User: The target is large ribosomal subunit protein uL14: MIQKNAILDVADNSGARKVLCIGFLGGKKSATVGDVIVVSAKVAAPKGRVTKGKVYKAVIVRVKGPIRRLDGSIIRFSSNAVVLVNDQGDPLGTRVFGPVRKFPVGEFTKVMSLAVEVL

The starting minibinder is: SLYFELSQFKSEEEFAHAVAARALMEGVSSKKGVLRFLLRAAPNLSDEEAIRLGAKVINAMASYPDVSLEEARRLLREVRAQ

Where do they meet?

Expert: On target strands that include I22, G23, V38 and G53 to K57. From the binder's first helix, A21 rests on I22, L24 on V38 and V55, and M25 on G23 and V38, while H17 touches V55 and hydrogen-bonds to the G53 backbone. Binder A60 and A62 pair backbone to backbone with target V55, and target K54 meets the binder's N59 backbone and D66 side chain. All structures and shifts in binding here come from computation, not measurement.

User: What do A21D and Y64R do to the binder?

Expert: This mutant is a poorer predicted binder. Binder A21 lies against target I22 and Y64 only grazes K54, but afterwards no reliable pose emerges. A charge beside hydrophobic I22 may be costly, though either change could be responsible.

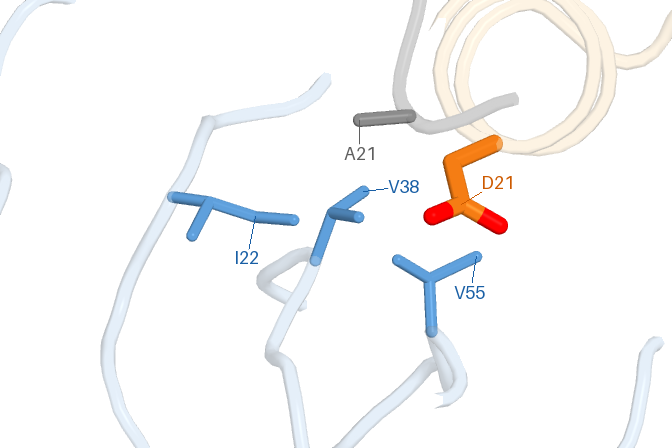
A21D overlaid on the parent's pose near target I22, V38 and V55, with the old side chain gray, the new one orange and target residues blue. These views use one predicted model apiece and draw its polar contacts as dashes; the text counts only contacts that most of the models share.

User: What about A62G?

Expert: It is predicted to bind far better and becomes the parent, the design that further changes build on. This loop residue gives up its packing against target Y56 but keeps the backbone hydrogen bond to V55. Glycine may relieve crowding or allow a backbone shape that suits the strand.

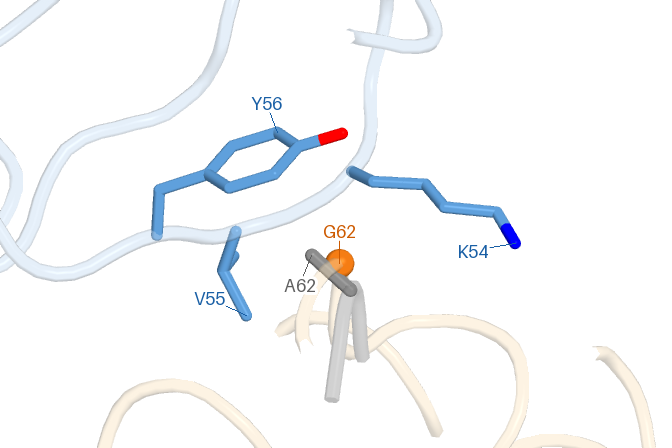
A62G beside target K54, V55 and Y56.

User: And D66E?

Expert: Predicted binding is about the same, so D66 stays. Either acid forms a salt bridge from the loop to target K54, suggesting that length matters little. Elsewhere, binder L24 and M61 gain packing on target Y56 and V55, and S29 trades its hydrogen bond to D87 for packing.

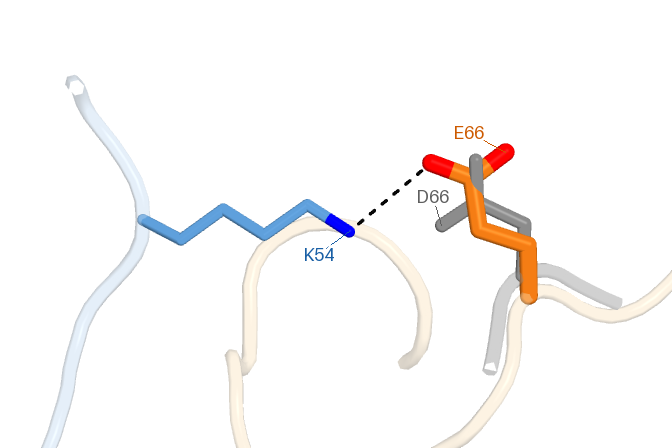
D66E beside target K54.

User: How does G62I fare?

Expert: The modelled interaction gets far weaker. Glycine bonds to the backbone of target V55, whereas the mutant cannot be placed with confidence. A bulky, branched side chain probably obstructs that close approach.

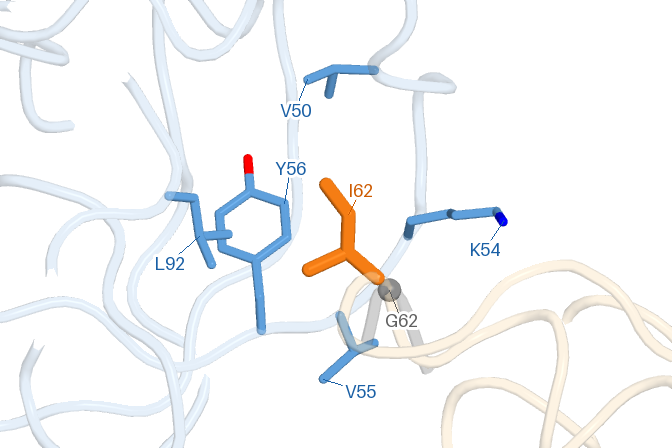
G62I among target V50, K54, V55, Y56 and L92.

User: What happens with A60S and M61V together?

Expert: The mutant is a better predicted binder, and both changes carry forward. Binder position 60, ending the third helix, keeps its backbone bond to target V55. In the adjoining loop, M61 brushes K54 and V55, while valine brushes only V55. These contacts do not explain the gain, and neither change can take sole credit.

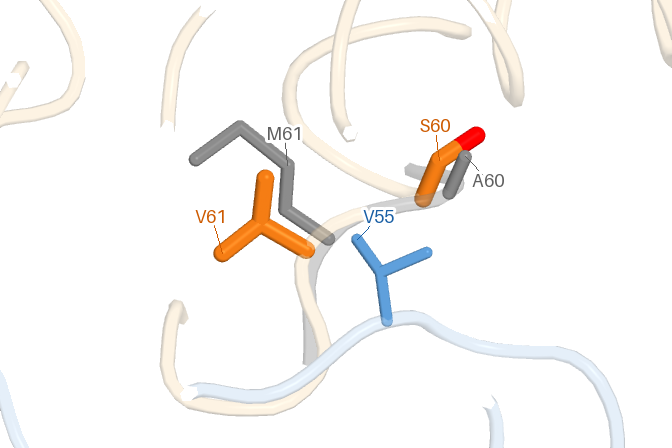
A60S and M61V beside target V55.

User: And Y64F?

Expert: Modelled binding is essentially unchanged, and the parent keeps tyrosine. In this parent, the loop's Y64 hydrogen-bonds to target D87. Phenylalanine lacks the hydroxyl and makes no lasting contact, so that bond seems to contribute little.

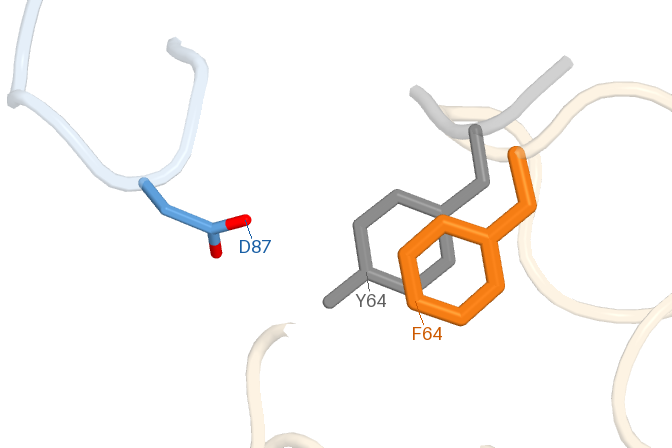
Y64F beside target D87.

User: What does S63Q do?

Expert: It is predicted to bind worse. The loop serine lightly touches target R49, V55, Y56 and L92, while glutamine hydrogen-bonds to D87. Accommodating the longer, flexible side chain may cost more than the new bond returns.

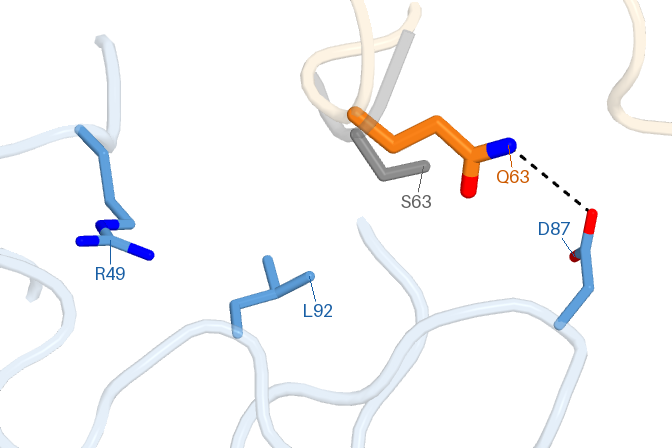
S63Q near target R49, D87 and L92.

User: How about A21F with Y64S?

Expert: That gives a far poorer predicted binder. The parent's contacts from A21 to target I22 and from Y64 to D87 give way to an uncertain pose. Since Y64F drops the same hydrogen bond harmlessly, crowding at position 21 is plausible, although losing the ring at 64 could also matter.

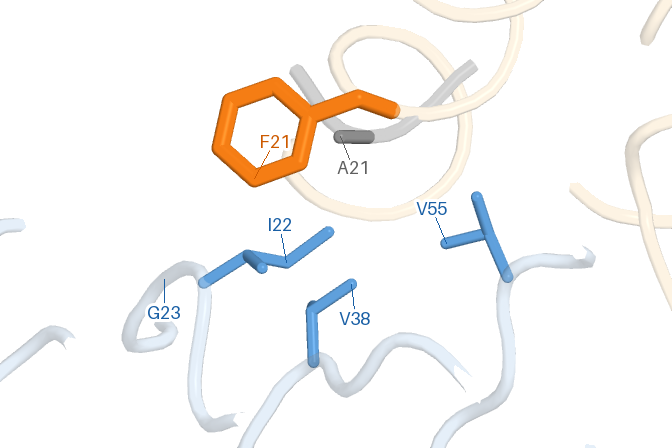
A21F among target I22, G23, V38 and V55.

User: And G62D?

Expert: This mutant is predicted to bind far worse. The parent's G62 backbone bonds to both target R49 and V55; with aspartate, no dependable pose is found. Even with a positive arginine nearby, the acid seems to fit poorly, consistent with a preference for no side chain.

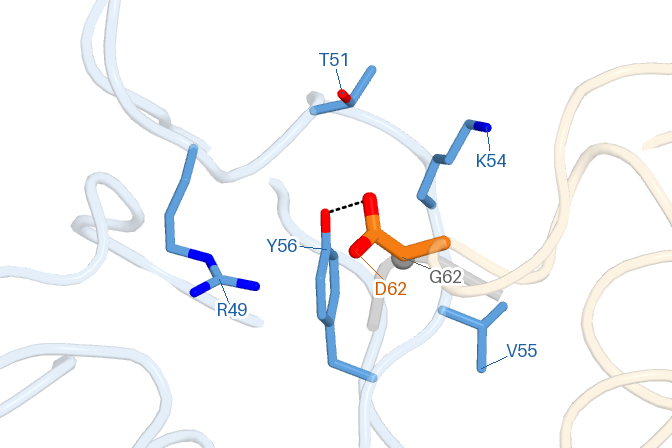
G62D among target R49, T51, K54, V55 and Y56.

User: What about V61S with S63A?

Expert: Predicted binding holds about level, so the parent stays. Both loop positions only skim the target around V55, before and after, which may explain why these small residues are tolerated. Binder M25 also loses its contact with target F24.

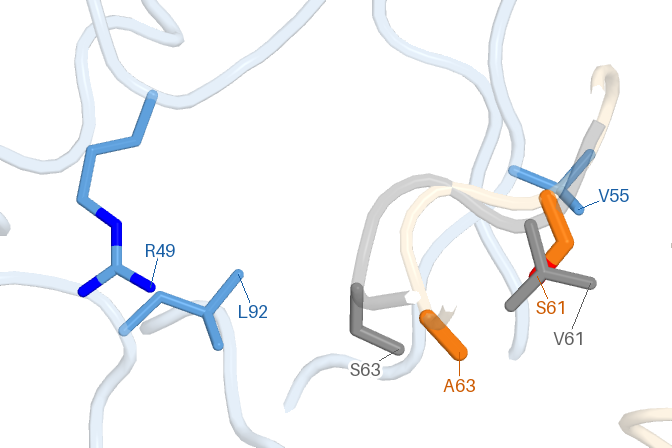
V61S and S63A near target R49, V55 and L92.

User: What comes of A21R with M25I?

Expert: The modelled interaction becomes much weaker. In the parent, A21 touches target I22, and M25 spreads across I22, G23, F24 and V38. The mutant has no trustworthy pose. A long charged residue and a branched one could each disturb this hydrophobic patch, and their effects cannot be separated.

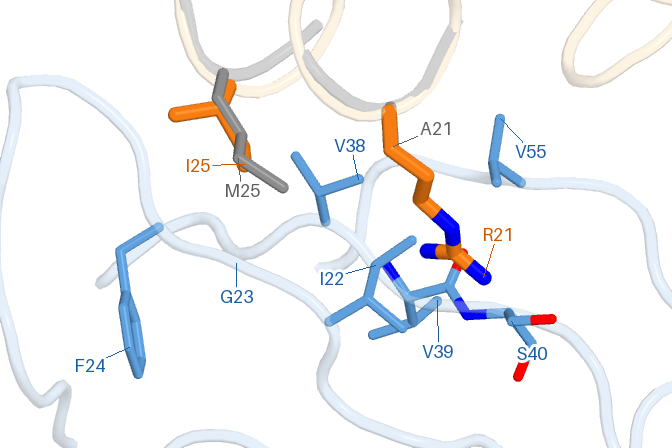
A21R and M25I overlaid on the parent's pose near target I22, G23, F24 and V38.

User: And M25S alone?

Expert: It makes a poorer predicted binder. Methionine's packing is replaced by glancing contacts with target G23 to G26 and V38. Small, polar serine probably leaves this surface poorly covered.

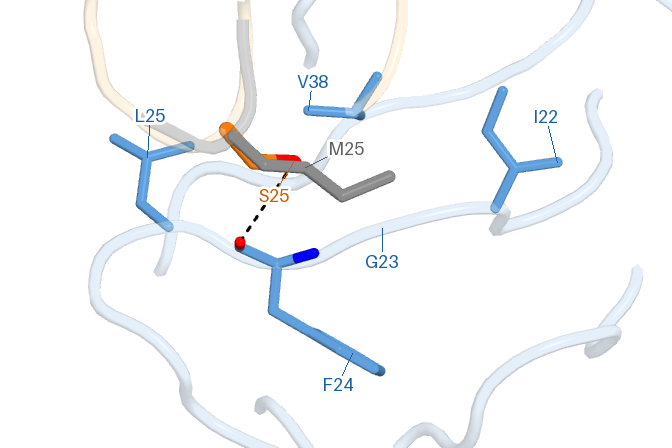
M25S near target I22, G23, F24, L25 and V38.

User: How do H17T and S60D fare?

Expert: Together they are predicted to bind far worse. Threonine loses the histidine's hydrogen bond to target G53 and its packing on V55. Binder position 60 loses its backbone bond to V55 and merely grazes K54, and the pose shifts. Two likely anchors go at once, so neither change alone can be blamed.

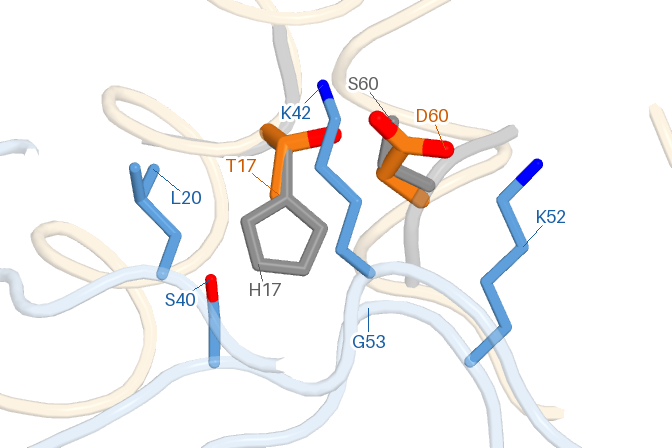
H17T and S60D, with the parent overlaid on the new pose, near target S40, K42, K52 and G53.

User: What does M25F do?

Expert: The modelled interaction gets far weaker. Phenylalanine still lies against target I22, G23 and V38, but no longer F24, and binder A21 loses its packing on I22. The rigid ring may fit less closely than flexible methionine, so hydrophobicity alone seems insufficient.

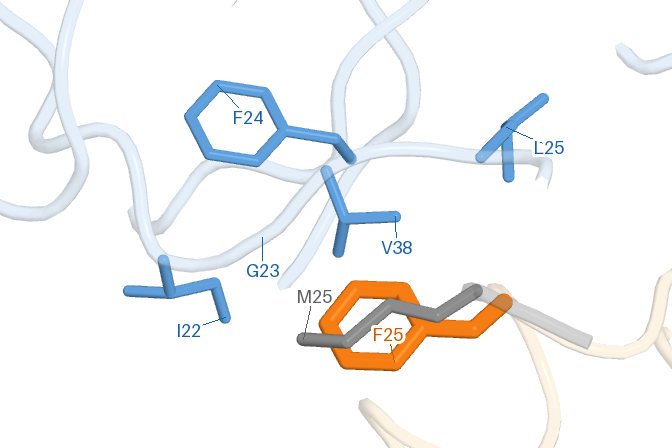
M25F near target I22, G23, F24, L25 and V38.

User: And V28A?

Expert: This mutant is predicted to bind better and becomes the parent. The loop valine scarcely reaches target K57 and D87. With alanine, the backbone hydrogen-bonds to K57, and the backbone of binder S30 gains a bond to D87. The smaller side chain may let the loop settle closer.

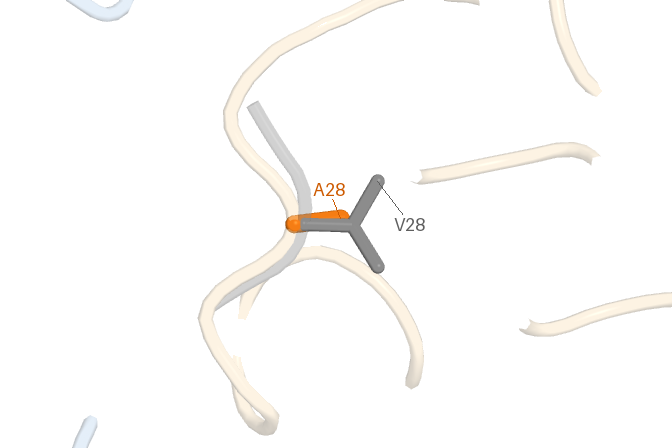
V28A, with no target residue close enough to be drawn.

User: What about S29D with G62E?

Expert: The result is a far poorer predicted binder. Binder position 29 still rests against target D87. E62 keeps the V55 backbone bond, adding a salt bridge to R49 and packing on Y56, while binder H17 and S63 gain contacts with target G53 and N86. These gains do not explain the outcome. Repulsion between D29 and D87, or strain from replacing glycine, may outweigh them.

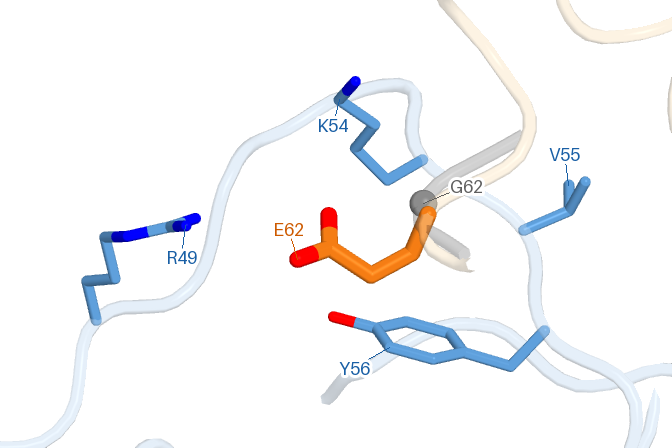
G62E among target R49, K54, V55 and Y56.

User: Which design is best overall?

Expert: The one carrying V28A, A60S, M61V and A62G. It is predicted to bind far better than the start, with a confidently modelled interface: SLYFELSQFKSEEEFAHAVAARALMEGASSKKGVLRFLLRAAPNLSDEEAIRLGAKVINSVGSYPDVSLEEARRLLREVRAQ

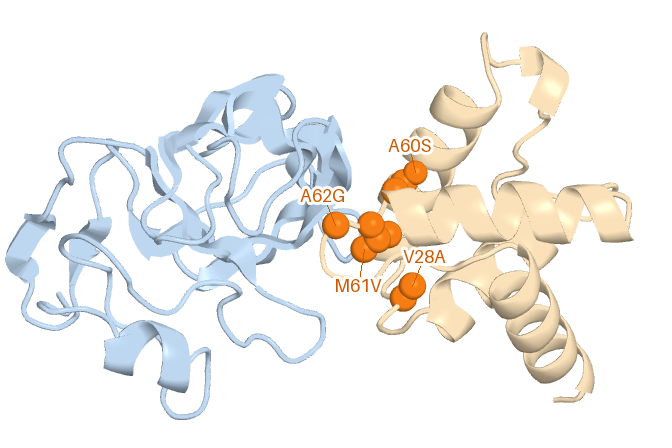
The final complex, with the target pale blue, the binder pale orange and side chains that differ from the start as orange spheres.

User: What does this target want from a binder?

Expert: The predictions favor close backbone contact: binder S60 and G62 with target V55, N59 with K54, A28 with K57, and S30 with D87. Glycine at 62 is the clearest preference, alanine beats valine at 28, and S60 and V61 help as a pair.

On the first helix, they favor flexible, hydrophobic M25 across target I22, G23, F24 and V38, alongside L24 on V38 and K57 and H17 on G53 and V55. Either acid serves at binder position 66, and either tyrosine or phenylalanine at 64.

They argue against side chains at 62, serine or phenylalanine at 25, and glutamine at 63. Large or charged residues at 21, threonine at 17 and aspartate at 29 or 60 also look risky, though that evidence comes only from paired changes.